# Editing a minibinder against glucosamine-6-phosphate deaminase

The starting design was a 70-residue helical minibinder that rested two helices and a long loop against glucosamine-6-phosphate deaminase from Clostridia. All structures and binding effects described here were predicted by computation, not measured.

Target sequence: MRVIVANTYEEGARAAADIIEKLVRENPTCTLGLATGSSPVGMYKELARRCKEEGLDFSKVHSVNLDEYVGLEPTHPQSYRYFMDDNLFNHINIDKANTYVAKGVGDIEANLKEFNDILDKTDIDLQVLGVGPDGHLGFNEPGATLYEKAHKETLEDSTIDANTRFFESRDEVPKYAVTMGMGSIMKAKTLLMIINGNKQEAARKLLMEDKIDPMCPATFMRLHRDAVVVIEKKLADEIGYKG

Starting design: MFNYDPLDDFEEKFEERFGREPTEEEIDEFFKEFREKARKSGRPSPEYFKDEDELKDFLEDILEDWLKRR

Computed backbone of the complex, before any changes:
């Protein structure tokens, strides 16, 4: 596992973008596993700048997103499809027909079967990951066991609470999501995790403890043959990481 | 996600200012403005905030302006 300590959020975003750019230039038809959240946004902005200003070409790149809420139309501002369009897809020359985000509406069991069929037949070249403060990846929450394949997950109260005030009522807040499983994530050729914000416990368990702990799903990255972690220096210093 | 409920912060600050709990109408009015400002700032969902501190700061800025109009 390789660790890149970045002095700022923006420097980390550029370091992550360098990895993606190298992959896209070397393999223009690559498949990217993508994530929402604030951790990758800076990288997405930098990739968009490189596409627009430096000719980085996404026209034959494919993507598969990590997760999506159940109950939201793709156009809903709270959906992960909307997030990806708003933060990346509308700003690069990727063919949207080549971008996959699981549907959160309609027949969820059929949508999960489709998601698993895609994951089974697709070689993801690089999976972008954030991490929760408890070490979760996507919606793979801490637990004695972890799901191998894509599945429907019940949202944690903390996730519901964070969303509640962005909806007109609590009844409108998603209670479920569909997510890649840990096997789906670990199948990718490269894992790229971007760690920002108040993630001290998860970062310490991942970077400083020689343990694989399902109560911190992020620690499974230590088993991967090609894992890269981009971490802000402020957070690395707070946990005592010395590179 | 964060372990932060914006309603708790709003209720706390409201009670500090007015010495009472806010009504449901006051809660609805404030969070309608909160959602509009979040959308206009290009951050329509919690996924757009780096951490709970950023979301809290955003909420508190809106809350200070809202309280001044009361």
């Amino acid at each position: 596992m390789r660790v890149i300590v970045a002095n700022t959020y923006e420097e980390g975003a550029r370091a992550a973008a360098d990895i993606i750019e190298k992959l896209v230039r070397e393999n223009p038809t690559c498949t990217l596993g993508l994530a929402t959240g604030s951790s990758p946004v800076g990288m997405y902005k930098e990739l968009a700048r490189r596409c627009k200003e430096e000719g980085l070409d996404f026209s034959k790149v494919h993507s598969v997103n990590l997760d999506e809420y159940v109950g939201l139309e793709p156009t809903h501002p709270q959906s992960y499809r909307y997030f990806m369009d708003d933060n990346l897809f509308n700003h690069i020359n990727i063919d949207k027909a080549n971008t996959y985000v699981a549907k959160g509406v309609g027949d969820i069991e059929a949508n999960l079967k489709e998601f698993n069929d895609i994951l089974d037949k697709t070689d993801i070249d690089l999976q972008v990951l954030g991490v929760g403060p408890d070490g979760h990846l996507g919606f793979n929450e801490p637990g004695a066991t972890l799901y191998e394949k894509a599945h429907k997950e019940t949202l944690e109260d903390s996730t519901i609470d964070a969303n509640t005030r962005f909806f007109e009522s609590r009844d409108e807040v998603p209670k479920y999501a569909v997510t890649m499983g840990m096997g789906s994530i670990m199948k990718a050729k490269t894992l790229l995790m971007i760690i920002n914000g108040n993630k001290q416990e998860a970062a310490r368990k991942l970077l400083m403890e020689d343990k694989i702990d399902p109560m911190c799903p992020a620690t499974f990255m230590r088993l991967h043959r090609d894992a890269v972690v981009v971490i802000e220096k402020k957070l690395a210093d707070e946990i005592g990481y010395k590179g | 996600m964060f372990n932060y409920d914006p309603l708790d912060d709003f209720e706390e600050k409201f009670e500090e200012r007015f010495g009472r709990e806010p009504t449901e109408e006051e809660i609805d009015e404030f969070f309608k403005e909160f959602r509009e400002k979040a959308r206009k700032s290009g951050r329509p969902s919690p996924e757009y905030f780096k951490d709970e501190d950023e979301l809290k700061d955003f909420l508190e800025d809106i809350l200070e302006d809202w309280l001044k109009r009361r």

Binder residues P6 and L7 in helix 1 and F31, F34 and R35 in helix 2 gathered around target R165. From the loop after helix 2, P46 and F49 lay against target F166, while E47 and Y48 reached the target helix carrying Y80, F83 and D86.

## The long loop and its neighbors

In step 1, K13->L/P44->H was predicted to boost binding. Loop residue H44 kept proline's contacts with target P77 and Q78 and added packing against target Y82, a suitable partner for an imidazole ring. Position 13 in helix 1 had no steady target contact, making H44 the likelier contributor, though neither edit was tested alone. Both were carried forward.

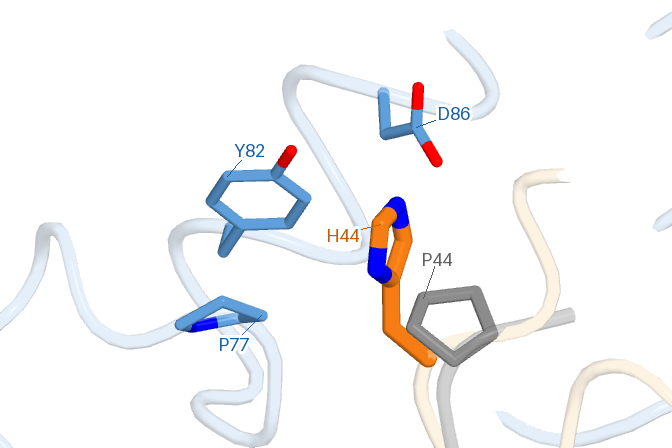
P44->H beside target P77, Y82 and D86, with the old side chain gray, the new one orange and target residues blue. Only one of the repeated predictions is pictured each time, with dashes for its possible hydrogen bonds; the description keeps to bonds found in a majority of the models.

Step 2, P6->N/F31->D/E47->I/F49->L, made the modelled interaction much weaker and was discarded. The variant could not be placed reliably. It removed rings that had rested on target R165 and F166, along with the carboxylate bonded to target Y80, and any of these losses could have mattered.

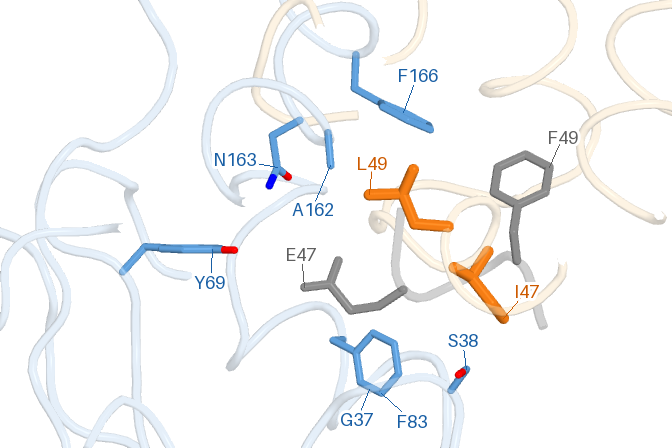
E47->I/F49->L laid onto the earlier pose, near target G37, S38, F83 and F166.

Y4->M/E47->D, in step 3, was computed to be favorable and was kept. The shorter D47 still packed against target G37 and F83 but lost the hydrogen bond to target Y80. Position 4, in the N-terminal loop, only grazed target A162 either way. The contacts did not explain the gain.

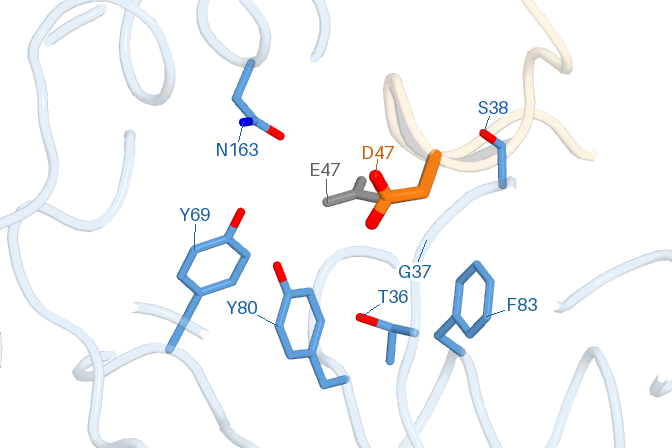
E47->D among target G37, S38, Y80 and F83.

With D5->N/L7->V/D28->S/F49->Y, step 4 was predicted to bind far worse than the best design so far. No dependable pose emerged. Neutralizing D5 should have eased repulsion from target D161, but shortening L7 beside target R165 or adding a hydroxyl beside target F166 may have cost more.

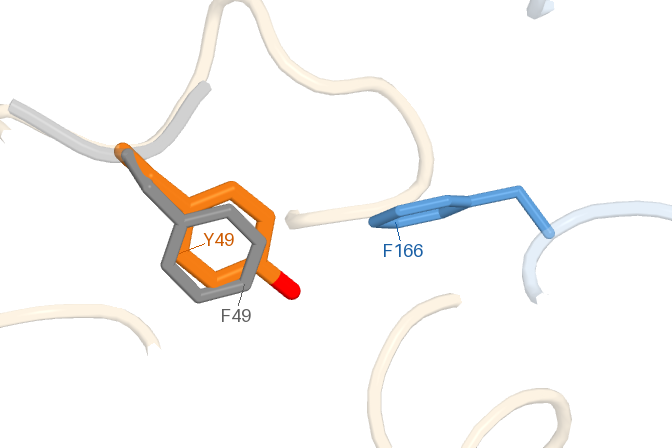
F49->Y laid onto the earlier pose, beside target F166.

Step 5, H44->P/S45->G/K50->L, was expected to hurt binding and was dropped. Proline gave up the contact with target Y82, and glycine may have loosened the loop. L50 packed against target Y9 as lysine had.

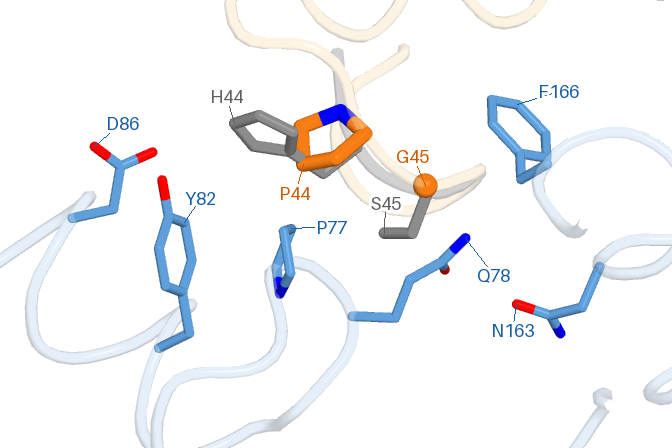
H44->P/S45->G with target P77, Q78, Y82 and F166.

## Around target R165 and F166

In step 6, L7->I/R35->E was predicted to diminish binding sharply and was not kept. Binder R35 had lain along target R165 and F166 and formed a salt bridge with target E168. Glutamate would turn that attraction into repulsion, a plausible cause, although the pose was uncertain and the branching at position 7 changed too.

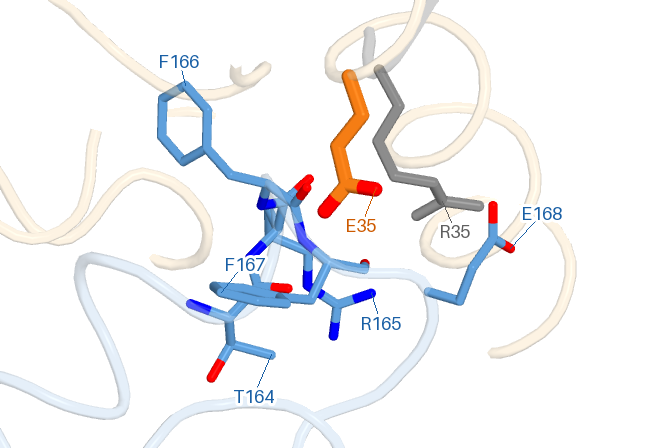
R35->E laid onto the earlier pose, near target R165, F166 and E168.

Step 7, F2->L/A38->R/P46->E/Y48->K, was computed to be strongly unfavorable and was set aside without a reliable pose. F2 and A38 had been marginal to the interface, whereas P46 had fitted against target A162, N163 and F166, and Y48 against target F83. Flexible, charged side chains were probably poor substitutes for those two rings.

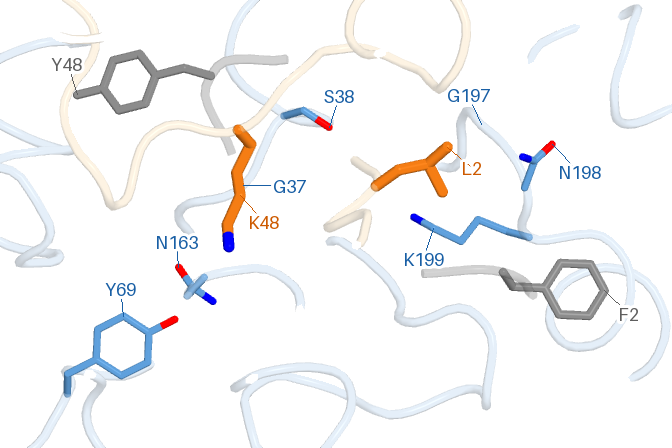
Y48->K/F2->L laid onto the earlier pose, with target S38, Y69, N163 and N198.

The modelled interaction got weaker with L7->A/P46->T in step 8, and neither edit was retained. A7 still touched target R165, but T46 kept only target F166 of proline's three partners. A new salt bridge from binder D5 to target R165 apparently did not compensate.

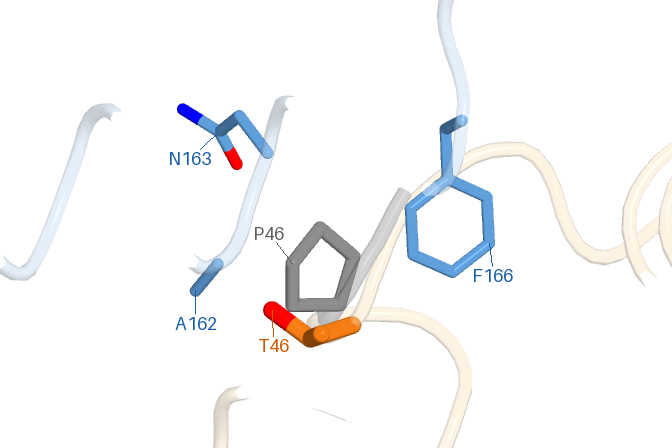
P46->T beside target A162, N163 and F166.

## The loop at target G37 and Y80, and the periphery

Step 9, L13->K/H44->P/D47->A, was predicted to bind much worse and was rejected. It undid step 1 and cut the side chain facing target G37 and F83 to a methyl group. With no trustworthy placement, the consequences for individual contacts were unclear.

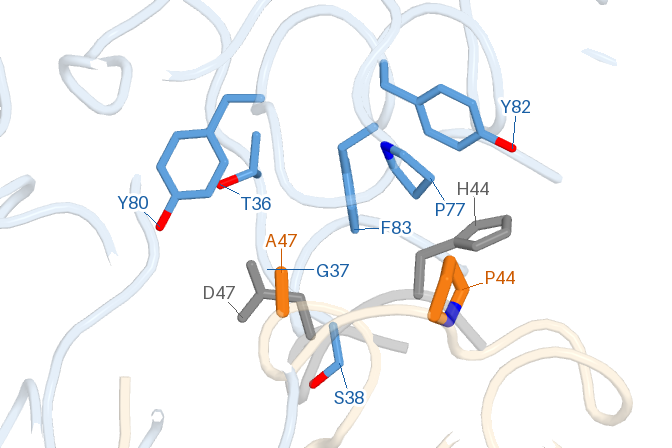
D47->A/H44->P with target G37, P77, Y82 and F83.

P6->E/D28->L/S45->T/E52->P, in step 10, was expected to hurt binding severely and was also dropped. No pose was well defined. Of the four original residues, only P6 had packed substantially, against target A162 and R165. Its loss may have mattered, as may the new proline's constraint on helix 3.

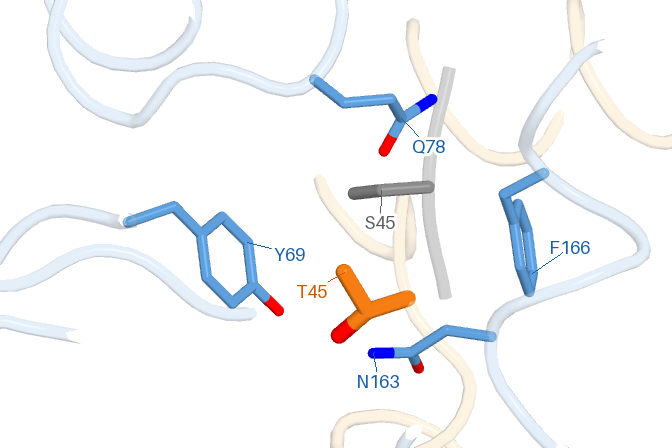
S45->T near target Q78, N163 and F166.

In step 11, K40->E/S41->A/D47->E made the modelled interaction stronger, and all three edits were adopted. One methylene longer than aspartate, E47 packed against and hydrogen-bonded to target Y80, while its backbone bonded to that of target S38. Binder R35 also gained a bond to the backbone of target F167. Positions 40 and 41 in helix 2 had no steady target contact. Extra reach was a plausible benefit, but step 3 had improved with the opposite swap, so the accompanying edits may have mattered.

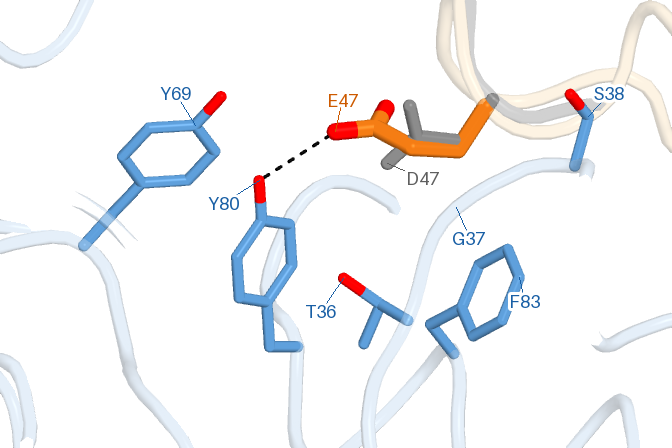
D47->E among target G37, S38, Y80 and F83.

Step 12, F2->S/D9->M/K56->R/I62->V, was expected to help binding and became the best design so far. The contacts offered no explanation: position 2 left target A162 and merely brushed target N198, binder F34 lost its contact with target R165, and the three helical edits made no lasting contact with the target.

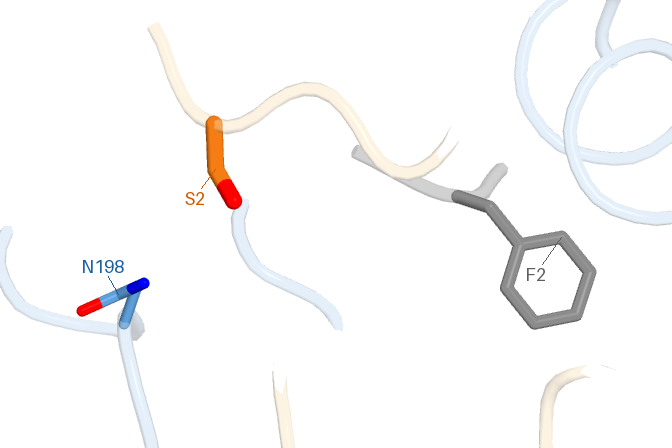
F2->S near target N198, with the old binder laid onto the new pose.

## Helix 2 and target R165 to E168

Step 13, P6->W/R35->M/D51->Y, was predicted to diminish binding greatly and was discarded. The binder had no convincing placement. Methionine lacks the guanidinium group that suited R35 to bonding with the backbone of target R165 and F167, and tryptophan may have crowded the site that held P6.

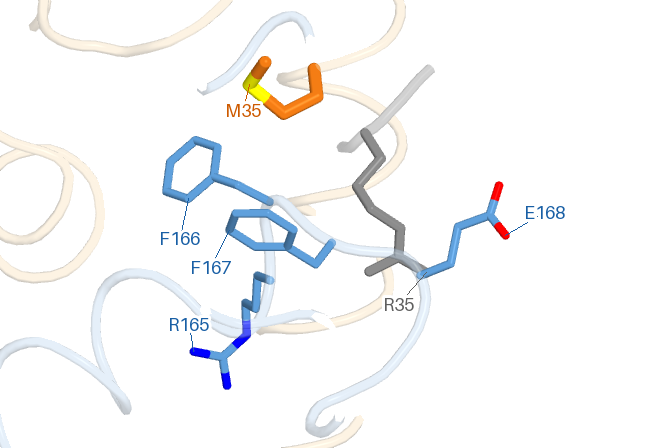
R35->M beside target R165, F166, F167 and E168.

In step 14, D28->N/R35->Y was computed to be highly unfavorable and was not kept. Y35 still packed along target F166 to E168 but made neither backbone hydrogen bond. Binder L7 also lost target R165, and binder E47 its bond to target S38. Since D28 had been peripheral, this suggested that packing alone could not replace arginine.

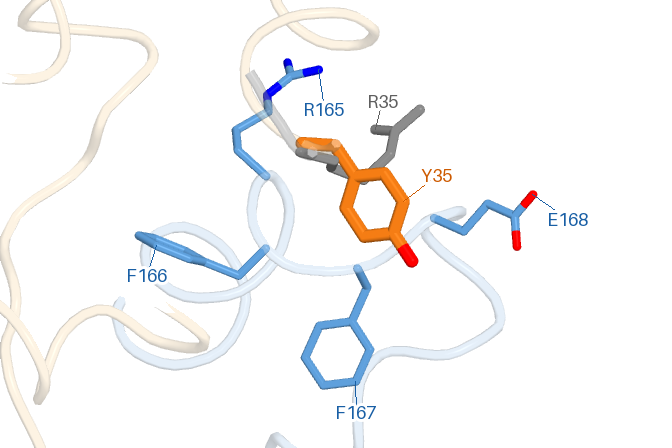
R35->Y beside target R165, F166, F167 and E168.

The modelled interaction got far weaker in step 15 with F31->Y/E47->D/D51->E/E52->R, which was rejected. Y31 stayed on target R165, and neither E51 nor R52 held a steady contact. D47 lost the hydrogen bonds to target S38, Y69 and Y80, and binder R35 its bond to target F167. These losses probably contributed, though step 3 showed that aspartate could be tolerated in another background.

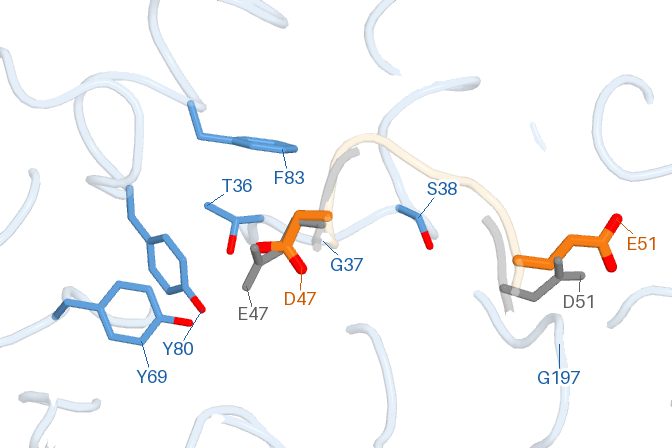
E47->D/D51->E with target S38, Y69, Y80 and F83.

## The target surface from P77 to N87

Step 16, M4->Y/M9->D/E40->K/H44->P, was predicted to bind far worse, and these four returns to starting residues were dropped. As in step 5, proline forfeited target Y82. The pose also shifted, with binder P6 leaving target A162 and binder D5 pairing with target R165. The other edited positions had little or no target contact, but indirect effects could not be excluded.

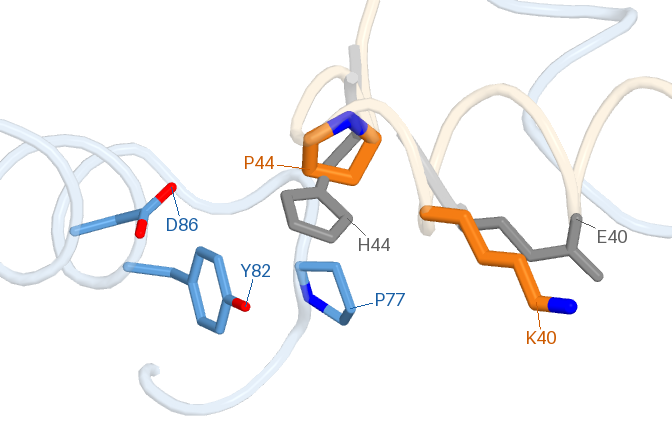
H44->P/E40->K with target P77, Y82 and D86.

L7->E/Y48->S, in step 17, was expected to hurt binding greatly and was not retained. Serine lost all of tyrosine's contacts with target F83, D86 and N87, presumably for lack of reach. Binder E7 and D28 gained salt bridges to target R165, but binder P6 no longer packed there, and the new charge pairs did not rescue the variant.

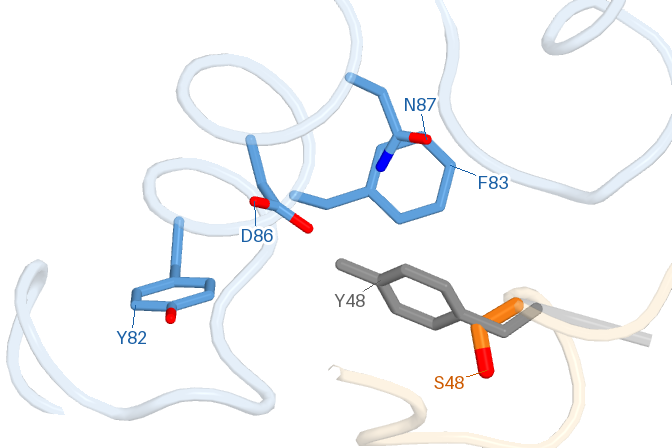
Y48->S beside target Y82, F83, D86 and N87.

## The interface as a whole

The best design overall came from step 12, combined the edits of steps 1, 3, 11 and 12, and was predicted to bind far better than the start, with a confidently modelled interface.

Final design: MSNMDPLDMFEELFEERFGREPTEEEIDEFFKEFREKAREAGRHSPEYFKDEDELRDFLEDVLEDWLKRR

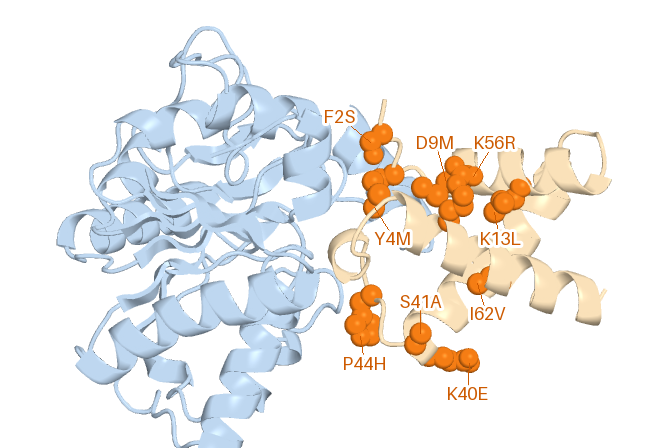
The final complex, with the target pale blue, the binder pale orange and side chains that differ from the start as orange spheres.

Because edits always came in groups, preferences at single positions remained inferences. Around target R165 and F166, the predictions favored nonpolar packing from binder P6, L7, F31, F34, P46 and F49, plus arginine at 35 to hydrogen-bond to the target backbone. In the long loop they favored histidine at 44 against target Y82, tyrosine at 48 spanning target F83, D86 and N87, and an acidic residue at 47, where glutamate reached target Y69 and Y80. Binder K50 completed the interface, packing against target Y9 and pairing with target E10.

The predictions disfavored variants that replaced binder R35, P6, P46 or Y48, shortened L7, or restored proline at 44. New salt bridges to target R165 never made up for the accompanying losses.